# Remodelling a minibinder against a Diaporthe DUF1993 protein

The surface that the binder covers on the DUF1993 domain-containing protein from Diaporthe is a helical face bearing aromatic and charged side chains, flanked by loops. The binder is a 65-residue, three-helix miniprotein. All structures and all changes in binding described here come from computation, not measurement.

Target sequence: MSPYTLADGTLPHVTAAVKVLSHLLDKVEQSTSPSPEALLNRRIHETMLPLSFQLHFATDLVVKLVARLEGVEPEDLGSWDTLKTVADARARVDAAAARLASADAAKIASRCDEIITYGRGRNNPPGQMKARDYVAGYSLPNIYFHVSTAYTILRKEGIEIGKMDYLTPFMAPYES

Starting binder: NPEIERQIDETAEQIQALLQKAEQEPFTDAERAEFARLRDRIIALMVAKGGITGEDDMVLAQLFS

The binder's first helix meets the target loop around Arg122. Its second helix runs from the loop at Glu46 and Thr47 to Trp80, and its third lies across Phe53 and Phe57. Each round alters the best design so far, called the parent.

## Round 1: I43L

The I43L mutation is predicted to leave affinity about the same. In the second helix, Ile43 rests against the target's Phe53 and Trp80, whereas leucine reaches only Phe53, and binder Val47 also leaves Trp80. Either hydrophobic isomer appears adequate, and the parent stands.

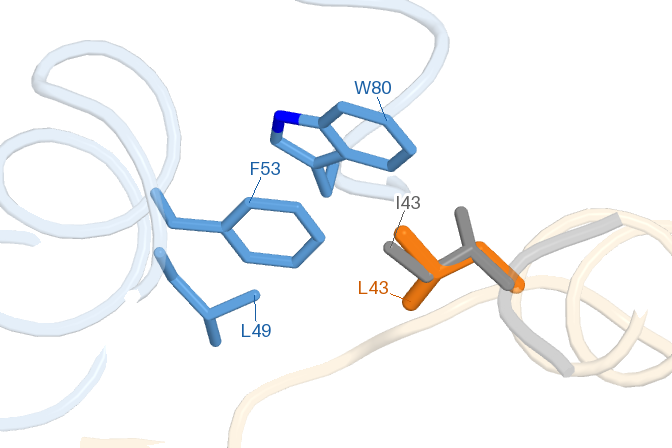
I43L beside target Leu49, Phe53 and Trp80, with the old side chain gray, the new one orange and target residues blue. Each close-up shows one of several predicted models, with close polar atoms joined by dashes; the description keeps to bonds found in a majority of the models.

## Round 2: E55D

Consider E55D, which improves predicted binding. Glu55, in the third helix, only grazes the target's Lys64 and Gly121. Aspartate forms salt bridges with target Lys64 and Arg68, touches Gly119 and makes a main-chain hydrogen bond with Gly121. The shorter side chain seems to place the same charge better, and this design becomes the parent.

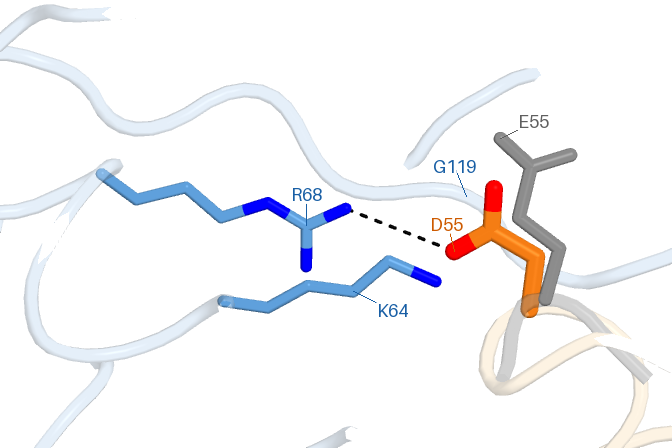
E55D with target Lys64, Arg68 and Gly119.

## Round 3: L18I, I52M and V59F

Checked in silico, L18I, I52M and V59F together look like a downgrade. Position 18 makes no lasting target contact with either residue, and Phe59 meets the target's Gly121 and Arg122 as valine does. In the loop before the third helix, Met52 keeps isoleucine's contacts with target Phe53 and Trp80 but loses backbone hydrogen bonds to His56 and Trp80. That loss may matter, although no single change can be blamed. None is kept.

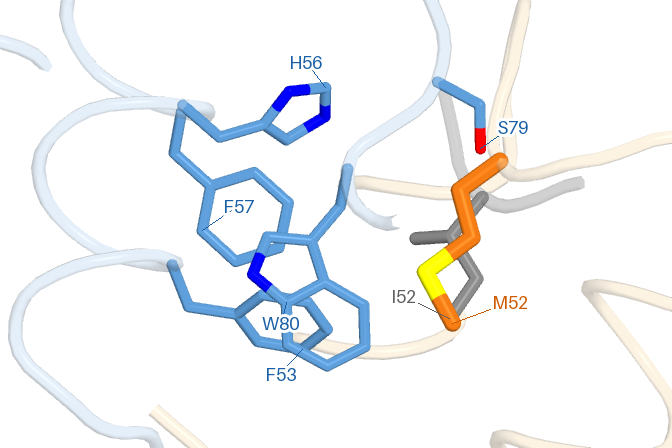
I52M with target Phe53, His56, Phe57, Ser79 and Trp80.

## Round 4: E5D, D57E and V59F

There is reason to expect that E5D, D57E and V59F jointly make binding stronger. Each preserves its partners on the target: Asp5 pairs with Arg122, Glu57 lies against Phe57 and hydrogen-bonds to Asn142 and His146, and Phe59 covers Gly121 and Arg122. Binder Phe64 additionally reaches target Met48, but the contacts otherwise say little about the gain. All three changes carry forward, showing that phenylalanine at 59 can belong to an improved design.

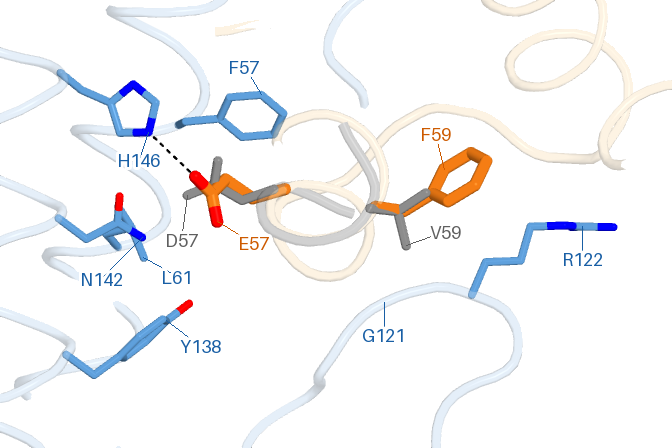
D57E and V59F with target Phe57, Leu61, Gly121, Arg122, Tyr138, Asn142 and His146.

## Round 5: M58E

The calculations indicate that M58E favors complex formation. Met58, in the third helix, leans on the target's Arg120 and Tyr138. Glutamate stays against Arg120, reaches Gly121 and hydrogen-bonds to Tyr138, which suggests that a polar tip suits this site.

The binder also shifts. Its Ile43 and Ile52 leave target Phe53, Ile52 meets Asp81, and Asp55 now lies against Gly121 with a main-chain hydrogen bond to Arg122. The gain may owe something to this rearrangement. The design becomes the parent.

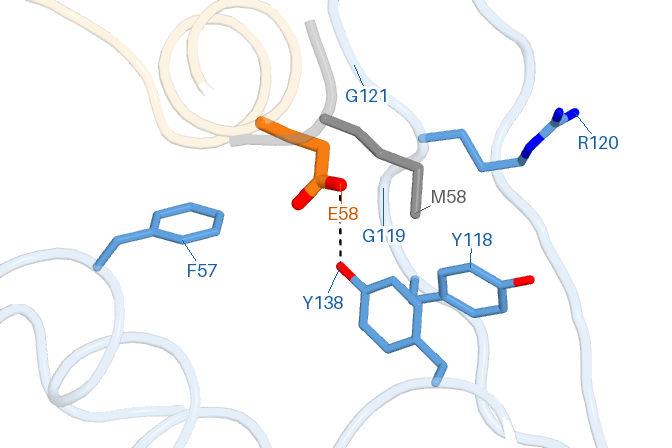
M58E with target Phe57, Tyr118, Gly119, Arg120, Gly121 and Tyr138.

## Round 6: F59L

The F59L mutation compromises predicted affinity. Both side chains touch the target's Arg122, so no partner is lost at this position. A flat aromatic ring may simply offer arginine a better surface than leucine can. Phe59 stays.

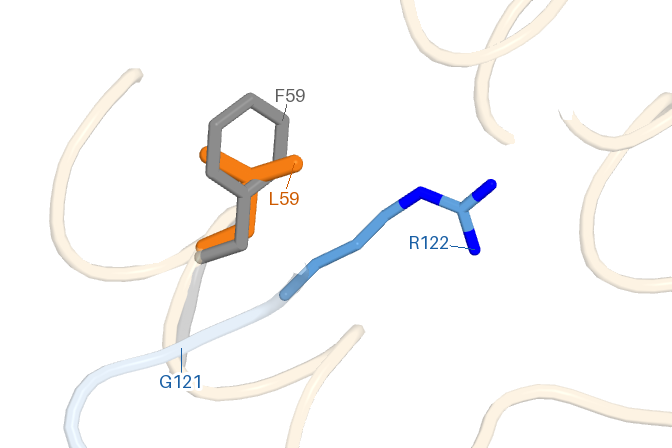
F59L with target Gly121 and Arg122.

## Round 7: I52Q, E57K and A61D

Consider I52Q, E57K and A61D, which together make modelled binding far worse. Gln52 trades the target's Asp81 for a hydrogen bond to Ser79. In the parent's shifted position, Glu57 hydrogen-bonds to target His56 and the Trp80 backbone; lysine gives up these bonds for salt bridges with Asp60 and Asp76. Asp61 hydrogen-bonds to target His146 but brings a charge where alanine sits against Phe53 and Phe57.

Placing charge on that aromatic surface is a plausible cost, though the changes cannot be separated. The new salt bridges do not rescue the design, and the parent stands.

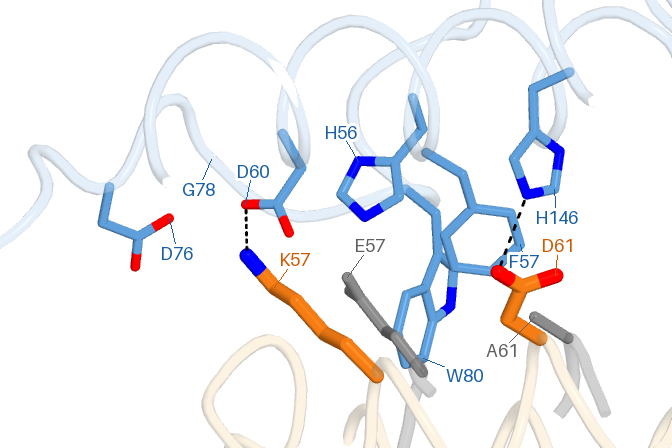
E57K and A61D with target His56, Phe57, Asp60, Asp76, Gly78, Trp80 and His146.

## Round 8: I43T, D55S and E58L

Checked in silico, I43T, D55S and E58L amount to a step down. Thr43 touches the target's Phe53 instead of Trp80. Ser55 loses the main-chain bond to target Arg122, and Leu58 remains against Tyr138 but cannot hydrogen-bond to it. Binder Asp56 also loses its salt bridge with Arg122. Removing acids beside this arginine-bearing loop may be responsible, but the threonine could contribute too. All three are dropped.

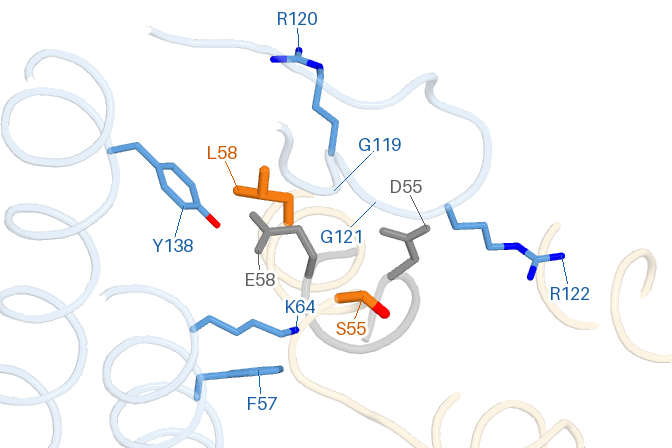
E58L and D55S with target Phe57, Lys64, Gly119, Arg120, Gly121, Arg122 and Tyr138.

## Round 9: S65E

There is reason to expect that S65E makes binding neither stronger nor weaker. The terminal serine only brushes the target's Thr47 and Met48. Glutamate hydrogen-bonds to target Gln54 and the Leu49 backbone and reaches Phe145 and His146. Meanwhile, binder Phe27 leaves target Glu46, and binder Phe64 leaves Thr47 and Met48. Gains and losses perhaps cancel, and serine is retained.

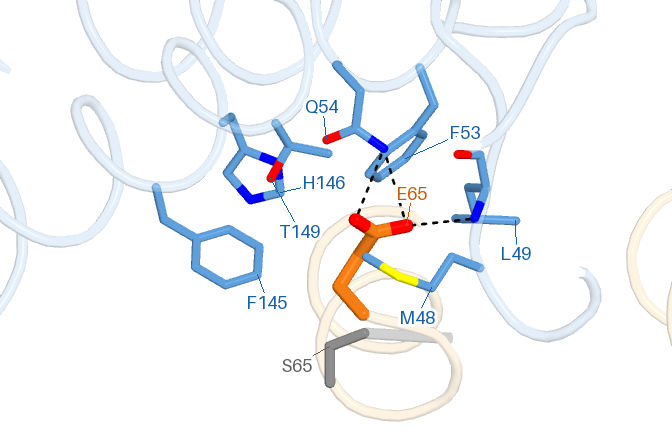
S65E with target Met48, Leu49, Phe53, Gln54, Phe145, His146 and Thr149.

## Round 10: I43D

The calculations indicate that I43D disfavors complex formation. Isoleucine rests on the target's Trp80, which aspartate scarcely reaches. Since leucine gives up that contact without evident penalty in an earlier parent, the likelier cost is a short, charged side chain beside aromatic rings. Ile43 stays.

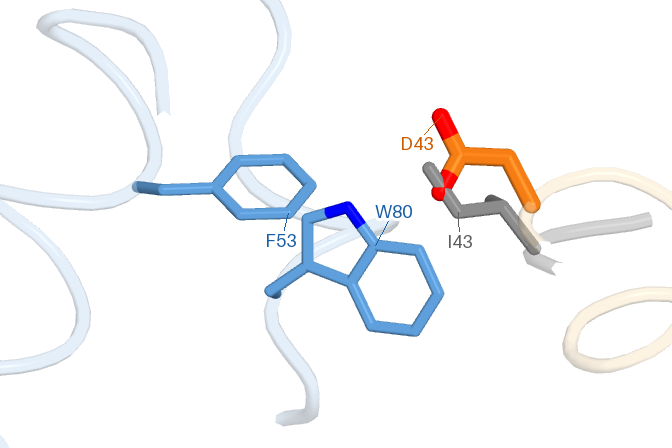
I43D with target Phe53 and Trp80.

## Round 11: V47L

The V47L mutation spares predicted affinity. Valine and leucine both touch the target's Asp81 from the second helix, and the extra carbon finds no new partner. The parent keeps valine.

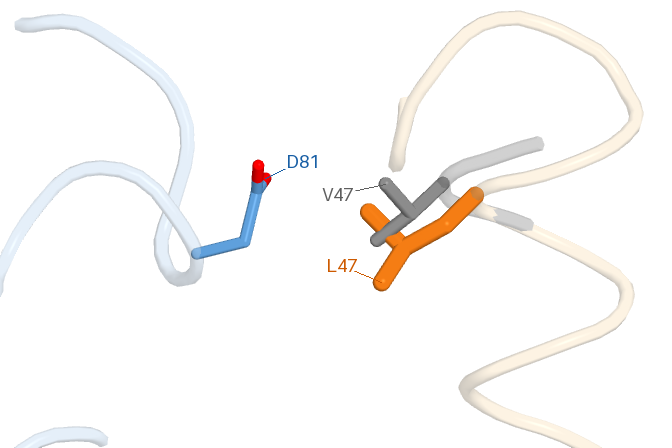
V47L with target Asp81.

## Round 12: D5E

Consider D5E, which leaves computed binding much as it is. This reversion in the first helix preserves the salt bridge and backbone hydrogen bond with the target's Arg122. Either acid appears to serve, suggesting that E5D contributes little to the gain in round 4. Asp5 remains.

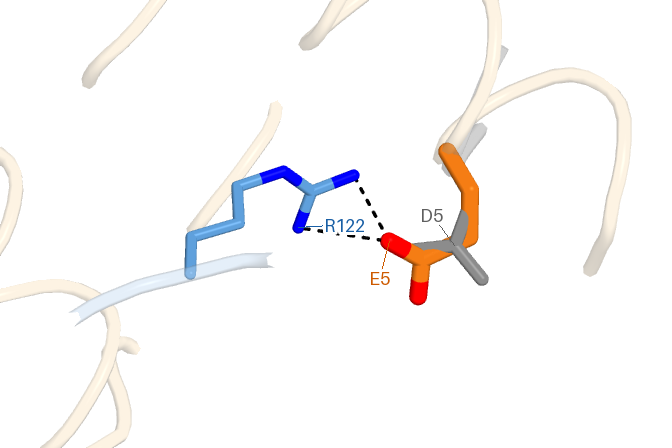
D5E with target Arg122.

## Round 13: E57D

Checked in silico, the reversion E57D looks like a downgrade. Glutamate hydrogen-bonds to the target's His56 and Trp80 backbone despite the like charge of Asp60 nearby. Aspartate bonds instead to target Asn142 and His146, and the binder shifts, pulling its Asp55 away from Gly121 and Arg122. The longer acid probably supports the parent's arrangement, and it is kept.

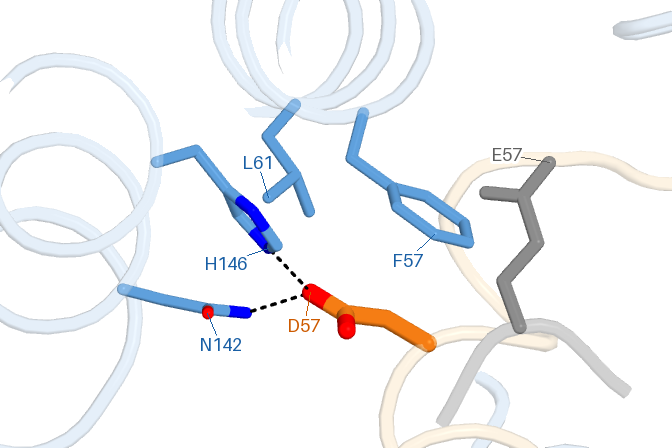
E57D, with the old binder laid onto the new pose, beside target Phe57, Leu61, Asn142 and His146.

## Round 14: F35N

There is reason to expect that F35N makes binding weaker. Phe35, in the second helix, covers the target's Thr47, whereas asparagine hydrogen-bonds to the backbone of Glu46. Farther away, binder Asp55 and Asp56 lose their bonds to target Arg122. A small polar group seems a poor substitute for the ring's broad nonpolar contact, and Phe35 stays.

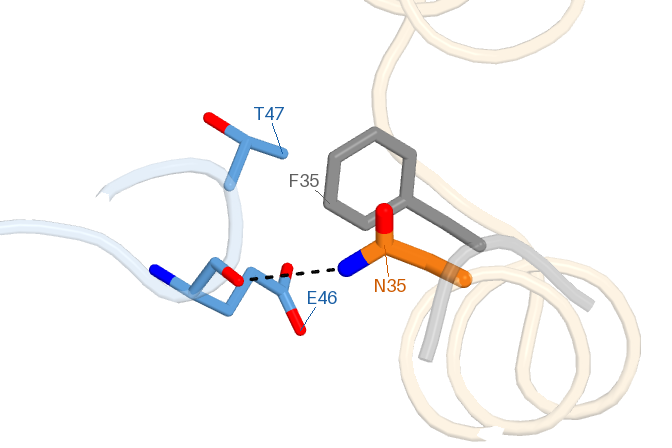
F35N with target Glu46 and Thr47.

## Round 15: A61I

The calculations indicate that A61I works against complex formation. Isoleucine keeps alanine's contacts with the target's Phe53 and Phe57 and adds His146, so lost contacts at this site do not explain the result. The branched side chain may be too bulky where the third helix approaches these rings. Alanine is retained.

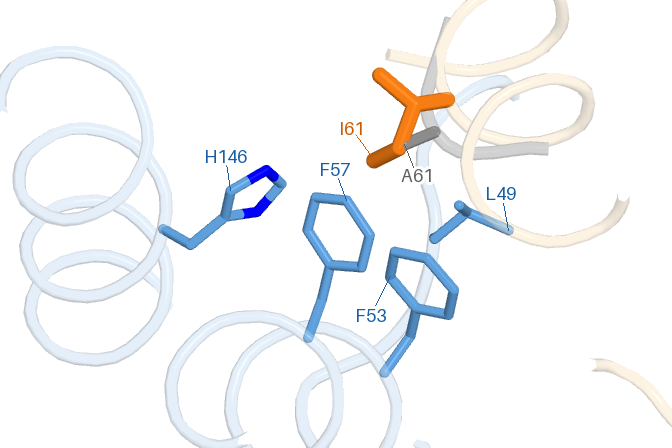
A61I with target Leu49, Phe53, Phe57 and His146.

## The resulting design

The best design is that of round 5, carrying E5D, E55D, D57E, M58E and V59F. It is predicted to bind far better than the starting design, and its interface is modelled with confidence.

Final binder: NPEIDRQIDETAEQIQALLQKAEQEPFTDAERAEFARLRDRIIALMVAKGGITGDDEEFLAQLFS

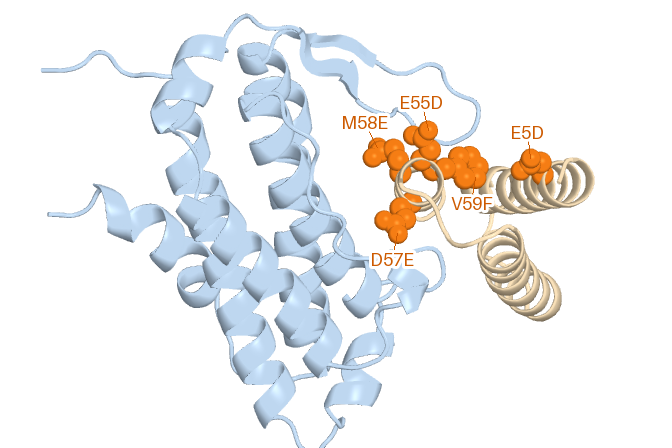
The whole final complex, with the target pale blue, the binder pale orange and side chains that differ from the start as orange spheres.

## What the target wants from a binder

The predictions favor acidic side chains around the target's Arg120–Arg122 loop: aspartate at binder position 55, glutamate at 58 within reach of target Tyr138, and either acid at 5. Binder Asp9 and Asp56 also pair with Arg122, although neither is varied here. Against the same arginine, position 59 does better with phenylalanine than with leucine.

On the aromatic face, the predictions favor glutamate at binder position 57, long enough to reach target His56 and the Trp80 backbone, a small alanine at 61, and a hydrophobic residue at 43. Binder Phe35 suits the target's Thr47, while positions 47 and 65 tolerate the alternatives tried.

The predictions argue against aspartate at 43, asparagine at 35, isoleucine at 61 and shortening the acid at 57. They also caution against judging a change by its new contacts alone, since added salt bridges and hydrogen bonds accompany neutral and poorer designs as well as better ones.